The binder, an antibody Fv, covers a surface of the phage head closure protein from Hyphomicrobiales that is built mostly of strands, with a few loop residues. The patch mixes nonpolar and small polar side chains with acidic residues and arginines.

Target sequence: MTVFFIDPGRFRAPLALDVADLEPDGAGGLTGGWTETASFYGRVEPVAAGPRFAGDQFLEDTTHRITIRHRADVKAGMRLRKAGRHFAILSVHDPDESGRYLVCLAREEQL

Starting Fv: VH: EVQLLESGGGLVQPGGSLRLSCAASGLTVRKNSMTWVRQAPGKGLEWVSGIGPILGNTYYADSVKGRFTISRDNSKNTLYLQMNSLRAEDTAVYYCAKMGSLFTDKYYWGQGTLVTVSS VL: DIQMTQSPSSLSASVGDRVTITCRSSQGIEEQLAWYQQKPEKAPQSLIYAADTLQSGVPSRFSGSGSGTDFTLTISNLQPEDFATYYCQQFYSRPWTFGGGTKVEIK

In silico complex, binder last:
Amino acid sequence: MTVFFIDPGRFRAPLALDVADLEPDGAGGLTGGWTETASFYGRVEPVAAGPRFAGDQFLEDTTHRITIRHRADVKAGMRLRKAGRHFAILSVHDPDESGRYLVCLAREEQL
Amino acid sequence: EVQLLESGGGLVQPGGSLRLSCAASGLTVRKNSMTWVRQAPGKGLEWVSGIGPILGNTYYADSVKGRFTISRDNSKNTLYLQMNSLRAEDTAVYYCAKMGSLFTDKYYWGQGTLVTVSS
Amino acid sequence: DIQMTQSPSSLSASVGDRVTITCRSSQGIEEQLAWYQQKPEKAPQSLIYAADTLQSGVPSRFSGSGSGTDFTLTISNLQPEDFATYYCQQFYSRPWTFGGGTKVEIK
């Protein structure tokens, strides 16, 4: 049996949690884009090559698994940011249902 | 330049209510983690309540939960603290502040407003 | 709630001294710690965030260090304007608790 193992001592990457936040720029366009709503440490892991995770139902374009301490404000559609790298959050789940952790399946965006 | 200006403090009897305001300039209240911190006379600092950027999630210290309500009016760029069922131990200077990010190099504090709860 | 224990609660020092203030958390808080300076009858002012990063405009004689549970604020070459009370605060988990403060007094 494969058990998902989480070591919180490995939560060393500082991450910003961003939400989409577009505003008029005064010239008929939009500006802004993303606003930080939280910051915390986590573990950023590239996904091993393969078509699917065990237990992953729908996320074929996942590039990274990002593990953080449990919190209520992290949802799909937000973005995690690490040192200029951007990770669109595709899904969020509690990996062991203990209320201690969240796993974010994410796609790294090119830029 | 960022300024946070608190108002609404005063003398109130136990069981009474007050609403504190914090008018902000140089930062946008909706886009920042905003906080109320208090300091009883001669005592240390105590975190009271916070409201998160954008989504507006609210948080309270146990000592005030159920009695105090943090809110904001984004059109006035103003943070509020509604304080109900006031007690003598709520007597303090109340500060409005921006804090809590790992990525910003600027935390800001207002000048404070005094709340005195006594009969 | 995470308890933050500062020590000492007060100290006396002379201009030019090096002083060290410690802050210990009741559980690991990573590097999610800030330091504040407060002068009598004034609002606190921020010195350091993320345990060791100086806020813009703060003199380089202030430094912070530590990770996990044990944190230190150091003031080298103490100046007359540095006589104040210093607080630590954690941002790991709400409520964002403060230490009890350390009063630095002139000898």
């Amino acid at each position: 049996m494969t058990v998902f193992f989480i070591d919180p001592g490995r939560f060393r990457a500082p991450l910003a949690l961003d939400v989409a936040d577009l505003e008029p720029d005064g010239a008929g366009g939009l500006t802004g884009g993303w606003t930080e709503t939280a910051s915390f440490y986590g573990r950023v892991e590239p996904v091993a090559a393969g078509p699917r995770f065990a237990g992953d139902q729908f996320l074929e374009d996942t590039t990274h698994r990002i593990t953080i301490r449990h919190r209520a404000d992290v949802k799909a559609g937000m973005r995690l940011r690490k040192a200029g790298r951007h990770f669109a959050i595709l899904s969020v789940h509690d990996p062991d249902e203990s209320g201690r952790y969240l796993v974010c399946l994410a796609r790294e965006e090119q830029l | 330049e960022v300024q946070l200006l608190e108002s609404g403090g005063g003398l109130v009897q136990p069981g009474g209510s007050l609403r504190l305001s914090c008018a902000a300039s140089g930062l946008t209240v909706r886009k920042n983690s905003m906080t109320w911190v208090r300091q009883a006379p001669g005592k240390g600092l105590e975190w009271v309540s916070g409201i998160g950027p954008i989504l507006g999630n609210t948080y309270y210290a146990d000592s005030v939960k159920g009695r105090f309500t943090i809110s904001r009016d984004n059109s006035k760029n103003t943070l509020y603290l509604q304080m109900n069922s006031l007690r003598a131990e709520d007597t303090a200077v109340y500060y409005c502040a921006k804090m809590g990010s790992l990525f910003t190099d600027k935390y800001y504090w207002g000048q404070g407003t005094l709340v005195t709860v006594s009969s | 709630d995470i308890q933050m224990t500062q020590s000492p609660s007060s100290l006396s020092a002379s201009v030019g001294d090096r002083v060290t203030i410690t802050c210990r958390s009741s559980q690991g808080i990573e590097e999610q710690l800030a330091w504040y300076q407060q002068k009598p009858e004034k609002a606190p002012q921020s010195l350091i965030y993320a345990a060791d990063t100086l806020q813009s405009g703060v003199p380089s004689r202030f430094s912070g260090s530590g990770s996990g549970t044990d944190f230190t604020l150091t003031i080298s070459n103490l100046q007359p304007e540095d006589f104040a009370t210093y607080y630590c605060q954690q941002f790991y988990s709400r409520p964002w608790t403060f230490g009890g403060g350390t009063k630095v007094e002139i000898k």

All structures and binding outcomes here come from computation, and none has been measured. Numbering runs sequentially along each chain rather than by an antibody scheme. Binder residues are marked VH or VL, and unmarked residues belong to the target.

At the start, VH Arg30 and VH Lys31 form salt bridges with target Asp21 and Glu23. CDR-H2 lies against Val19, Thr35 and Thr37, while CDR-H3 covers Pro14 to Ala16 and Ser39 to Tyr41. The light chain meets Tyr41 and Arg69. Each round alters the parent, meaning the best design so far, and is judged against it.

Round 1 is VL Glu31Asn, in CDR-L1, where the glutamate rests against target Tyr41 and hydrogen bonds to it. Predicted affinity is far lower, and the swap is dropped. The variant cannot be placed reliably on the target, so its contacts are unknown. Asparagine may be too short to lie along the tyrosine ring.

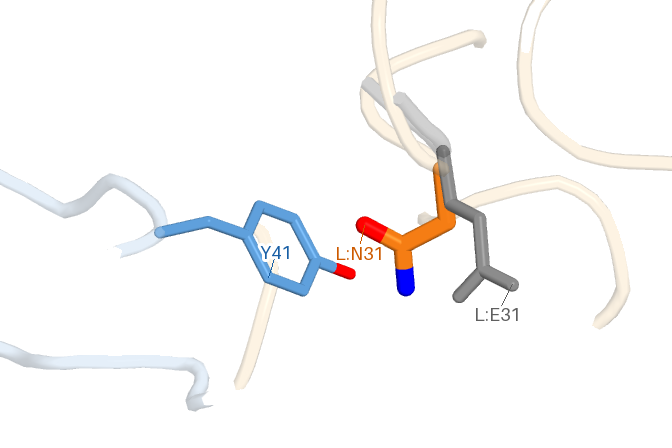
VL Glu31Asn laid onto the parent's pose, with the old side chain in gray, the new one in orange and target Tyr41 in blue. The close-ups each come from a single predicted structure, whose polar contacts are dashed; the description keeps to bonds found in a majority of the models.

Round 2, VL Tyr92Asp, replaces a CDR-L3 tyrosine that leans on target Arg69 and hydrogen bonds to it. The variant ranks higher and becomes the parent. The aspartate forms a salt bridge with Arg69, and VL Glu30 now lies against that arginine and pairs with it too, while VL Gln32 eases off Tyr41. Negative charge around the arginine probably helps in this setting.

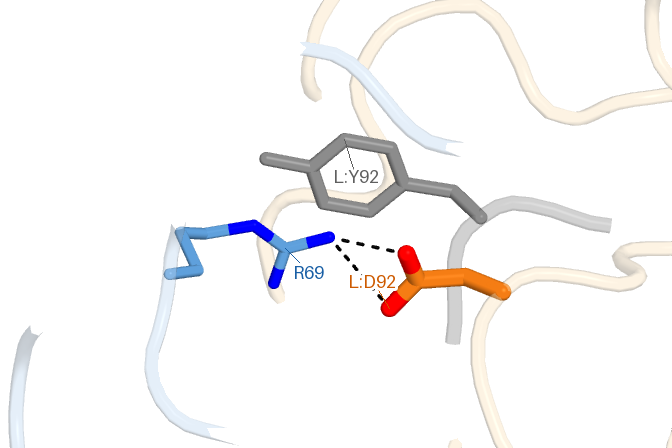
VL Tyr92Asp beside target Arg69.

Round 3 makes VH Thr28Ser at a CDR-H1 position with no lasting contact to the target. Predicted affinity is about the same, and the parent stays. Serine does not engage the target either, which likely explains the indifference, although VL Glu30 loses its close fit against Arg69.

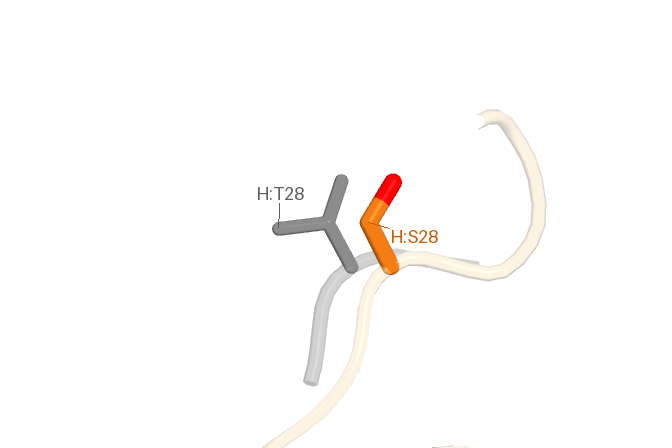
VH Thr28Ser, with no target residue near enough to draw.

Round 4 combines VH Gly52Leu + VL Ser93Glu, in CDR-H2 and CDR-L3. Neither old residue contacts the target consistently. The pair ranks higher, and both swaps are carried forward. The leucine only grazes Thr37, and the glutamate finds no steady partner. These contacts do little to explain the gain, and neither swap can be credited alone.

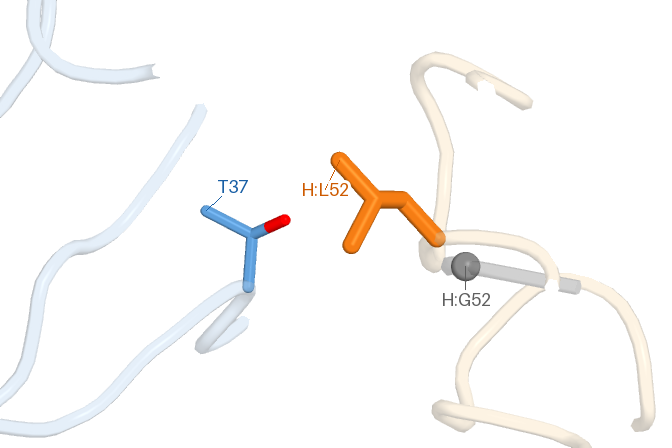
VH Gly52Leu near target Thr37.

Round 5 is VH Lys31Thr + VH Phe103Ile. The CDR-H1 lysine pairs with target Asp21 and Glu23, and the CDR-H3 phenylalanine sits on Pro14, Leu15, Ala16 and Ser39. Predicted affinity is much lower, so neither swap is kept. No dependable bound arrangement emerges. Threonine removes a complementary charge and isoleucine removes a broad ring, and either loss, or both, could be responsible.

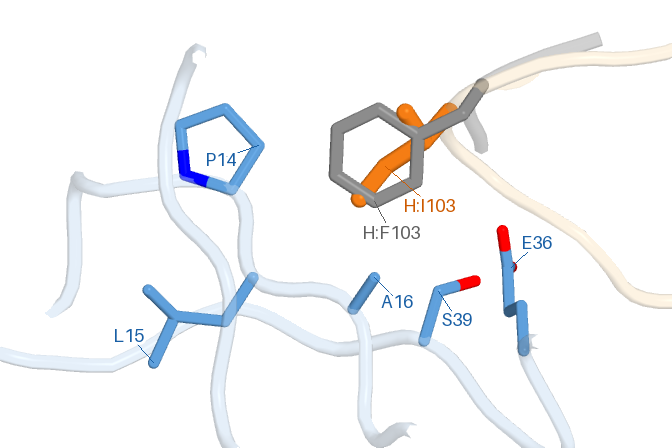
VH Phe103Ile with target Pro14, Leu15, Ala16, Glu36 and Ser39.

In round 6, VL Gln32Phe changes a CDR-L1 glutamine that only brushes target Ser39, Phe40 and Arg69. It ranks lower and is set aside. The ring does settle against Ser39, Phe40 and Tyr41, so added contact is not enough. A rigid aromatic group may be too bulky for this spot beside the strand.

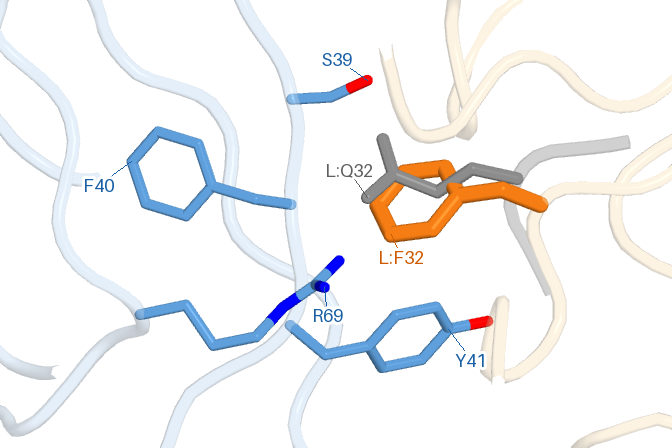
VL Gln32Phe among target Ser39, Phe40, Tyr41 and Arg69.

Round 7, VL Glu31Lys, reverses the charge of the residue that lies on target Tyr41 and hydrogen bonds to it. Predicted affinity is higher, making this the new parent. Lysine stays against the ring without that bond, and neighboring VL Gln32 gains a hydrogen bond to the Ser39 backbone. Glutamate and lysine both have a longer flexible stem than asparagine, which suggests that reach matters more here than a negative charge.

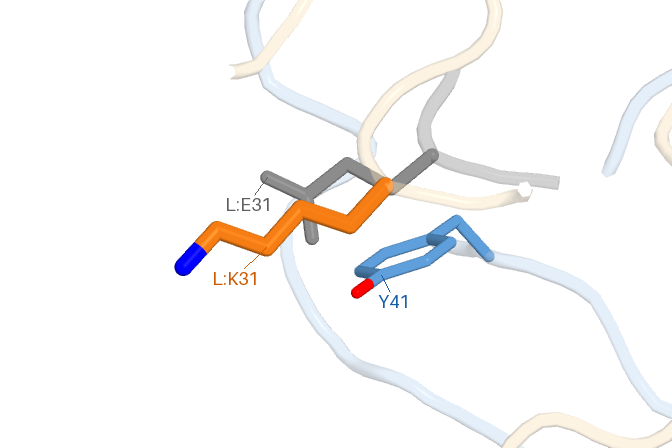
VL Glu31Lys next to target Tyr41.

Round 8 tries VL Gln32Ile, with the glutamine now bonded to the backbone of target Ser39 and resting on Tyr41. The ranking hardly moves, and glutamine is retained. Isoleucine keeps the Tyr41 contact but cannot make the side-chain hydrogen bond. In CDR-H2, VH Pro53 gains contact with Thr35 but loses its backbone hydrogen bond to Thr37, and VH Leu55 leaves Thr37. The position seems to tolerate a nonpolar side chain smaller than phenylalanine.

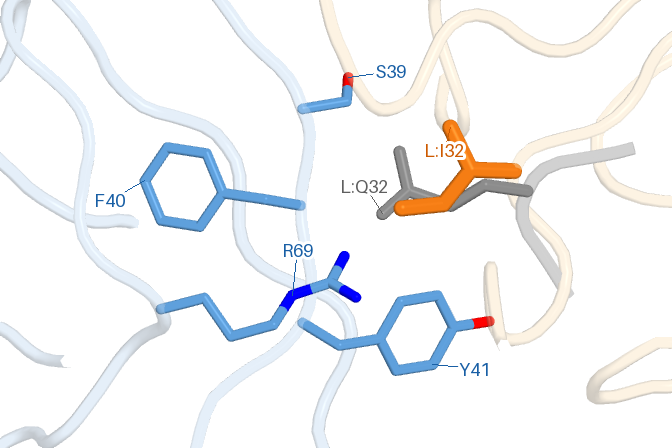
VL Gln32Ile with target Ser39, Phe40, Tyr41 and Arg69.

Round 9 is VH Leu55Phe, at a CDR-H2 leucine nestled against target Val19, Thr37 and Met78. With predicted affinity essentially unchanged, the parent stands. Phenylalanine still covers Val19 and Met78, though not Thr37. The bond from VH Pro53 to Thr37 and the salt bridge from VH Arg30 to Glu23 also go. Either hydrophobic side chain apparently serves this nonpolar patch.

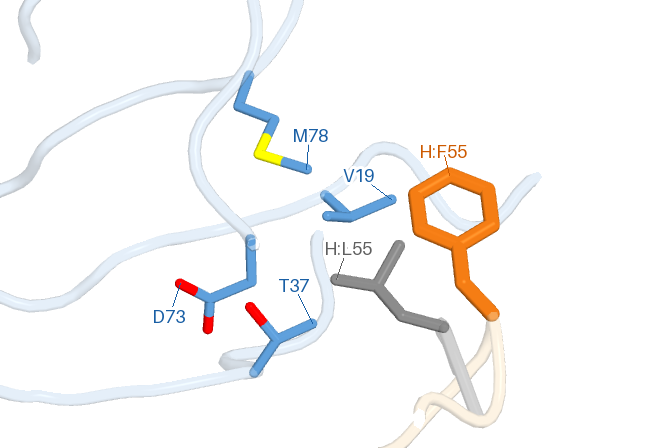
VH Leu55Phe with target Val19, Thr37, Asp73 and Met78.

Round 10 joins VH Asn57Arg + VL Lys31Tyr. The CDR-H2 asparagine has no regular partner on the target, while the lysine lies along Tyr41. This variant ranks lower, and both swaps are discarded. The arginine reaches Asp73 without forming a salt bridge, and the tyrosine keeps contact with Tyr41, but Thr37 loses its bond to VH Pro53 and its contact with VH Leu55. The cost cannot be assigned to one swap.

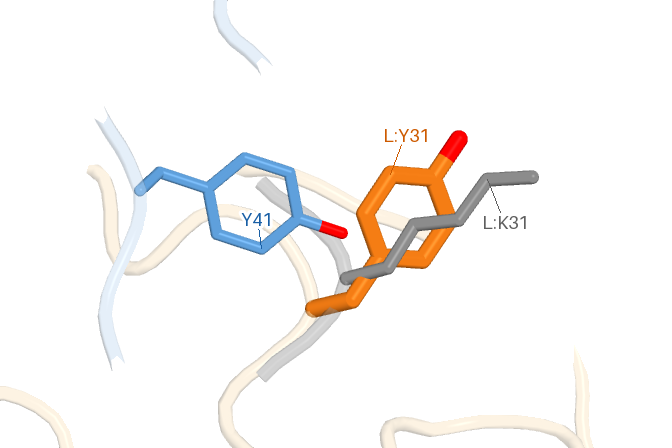
VL Lys31Tyr beside target Tyr41.

Round 11 makes VH Phe103Pro, replacing the ring that covers target Pro14, Leu15, Ala16 and Ser39. It ranks far below the parent and is not kept. The modelled complex is too uncertain to read contacts from. Proline offers much less nonpolar surface and restricts the backbone, so it may both uncover this patch and distort CDR-H3.

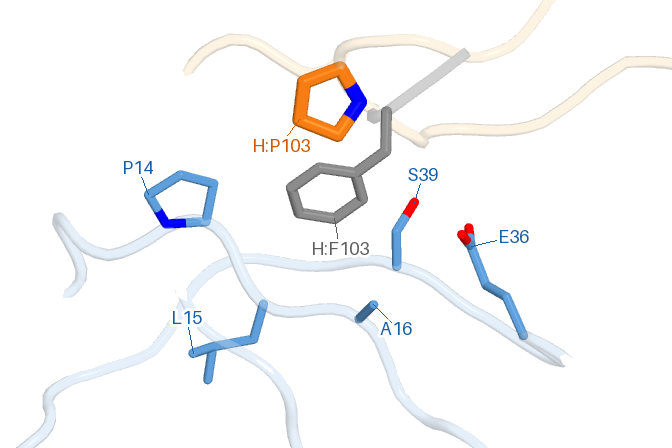
VH Phe103Pro laid onto the parent's pose, with target Pro14, Leu15, Ala16, Glu36 and Ser39.

Round 12 is VH Leu102Tyr. This CDR-H3 leucine fits against target Ser39, Phe40 and Tyr41, with a backbone hydrogen bond to Ser39. The result is a far lower predicted affinity, and leucine stays. Tyrosine preserves the bond and touches Ser39 and Tyr41, but loses Phe40. VL Gln32 comes off Tyr41, and Thr37 again loses the VH Pro53 bond and the VH Leu55 contact, while VL Gly28 gains a backbone hydrogen bond to Arg69. The larger, more polar side chain probably fits poorly and shifts the surrounding loops.

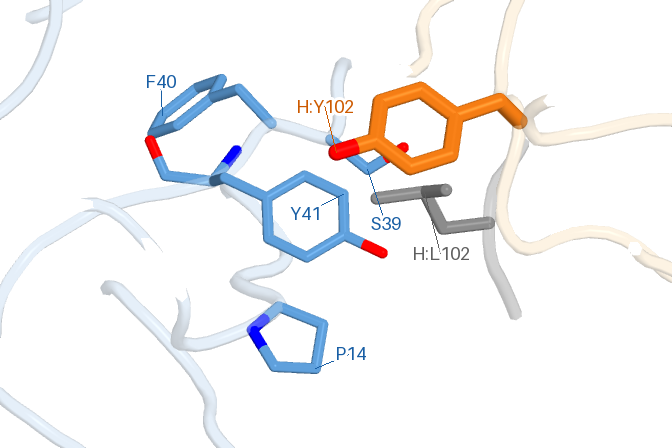
VH Leu102Tyr with target Pro14, Ser39, Phe40 and Tyr41.

In round 13, VL Lys31Ile puts a branched side chain where lysine runs along target Tyr41. Predicted affinity is lower, so lysine remains. Isoleucine still touches Tyr41, but VH Leu102 no longer does, and the same CDR-H2 links to Thr37 are lost. VH Pro53 picks up Thr35, and VL Glu30 presses on Arg69 and bonds to the Tyr41 backbone. The result again suggests that a long, flexible chain suits this position best.

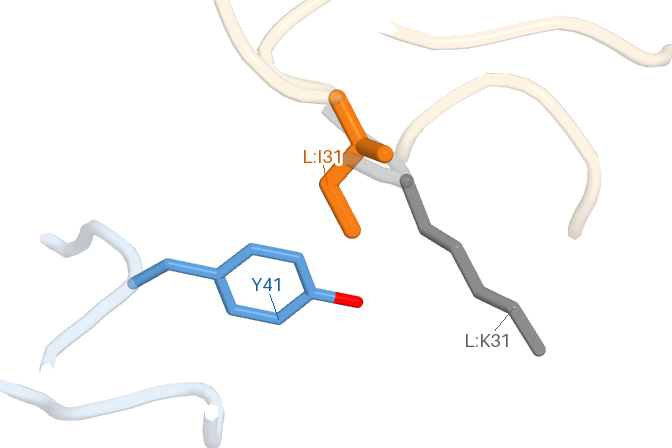
VL Lys31Ile next to target Tyr41.

Round 14, VL Asp92Tyr, restores the starting residue in place of the aspartate that pairs with target Arg69. The two designs rank about level, and the parent keeps aspartate. Tyrosine once more lies on Arg69 and hydrogen bonds to it, while VL Glu30 loses its salt bridge there. The advantage of aspartate in round 2 therefore seems to depend on the surrounding sequence, which has since changed.

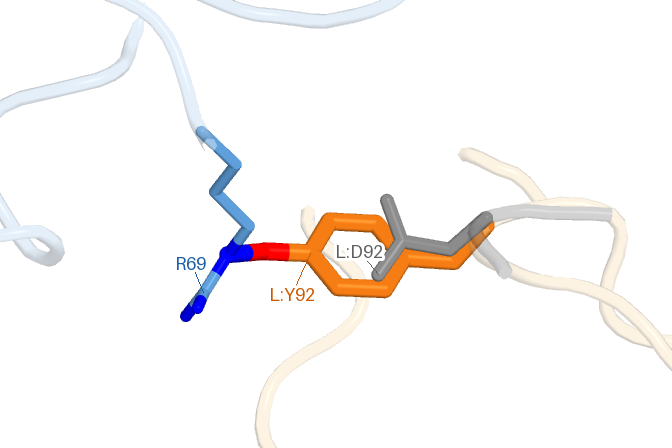
VL Asp92Tyr beside target Arg69.

Round 15 is VL Gly28Leu, at a CDR-L1 glycine in only glancing contact with target Arg69. Predicted affinity holds about steady, and the swap is not adopted. The leucine makes a backbone hydrogen bond to Arg69, but its side chain appears to add little.

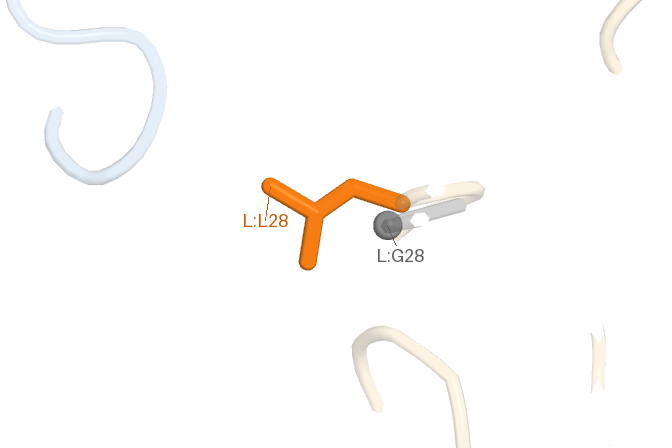
VL Gly28Leu, with no target residue close enough to be shown.

The best design overall is the parent from round 7, carrying VH Gly52Leu + VL Glu31Lys + VL Tyr92Asp + VL Ser93Glu. It ranks far higher than the starting Fv. Its interface is predicted with moderate confidence, and in it VH Leu52 rests against target Asp73.

Final Fv: VH: EVQLLESGGGLVQPGGSLRLSCAASGLTVRKNSMTWVRQAPGKGLEWVSGILPILGNTYYADSVKGRFTISRDNSKNTLYLQMNSLRAEDTAVYYCAKMGSLFTDKYYWGQGTLVTVSS VL: DIQMTQSPSSLSASVGDRVTITCRSSQGIEKQLAWYQQKPEKAPQSLIYAADTLQSGVPSRFSGSGSGTDFTLTISNLQPEDFATYYCQQFDERPWTFGGGTKVEIK

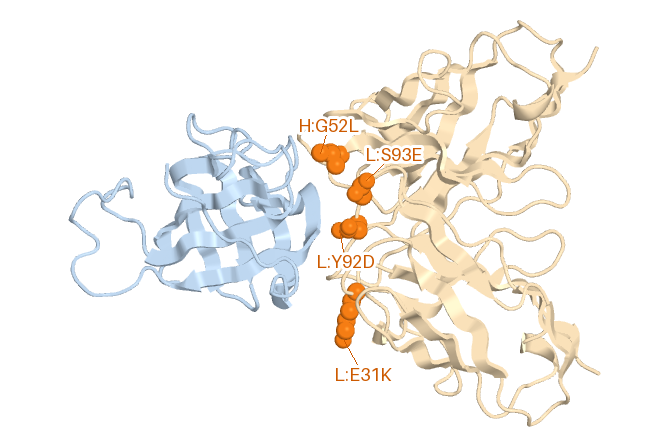
The whole final complex, with the target in pale blue, the binder in pale orange and the side chains that differ from the start as orange spheres.

For this target, the predictions favor a closely fitted hydrophobic CDR-H3, with VH Leu102 on Ser39 to Tyr41 and VH Phe103 over Pro14 to Ala16. CDR-H2 adds nonpolar cover around Val19, Thr37 and Met78, where VH position 55 accepts leucine or phenylalanine. Charges are matched by VH Arg30 and VH Lys31 against Asp21 and Glu23, although neither binder residue is tested alone. Arg69 takes either a salt bridge from aspartate or a hydrogen bond and ring contact from tyrosine at VL position 92. Beside Tyr41, the predictions prefer a long, flexible side chain at VL position 31, lysine above the others tried, and a medium-sized one at VL position 32.

They disfavor tyrosine at VH position 102, proline at VH position 103, and giving up VH Lys31 and VH Phe103 together. Asparagine or isoleucine at VL position 31 and phenylalanine at VL position 32 also lower predicted affinity, the phenylalanine even though it touches more of the target.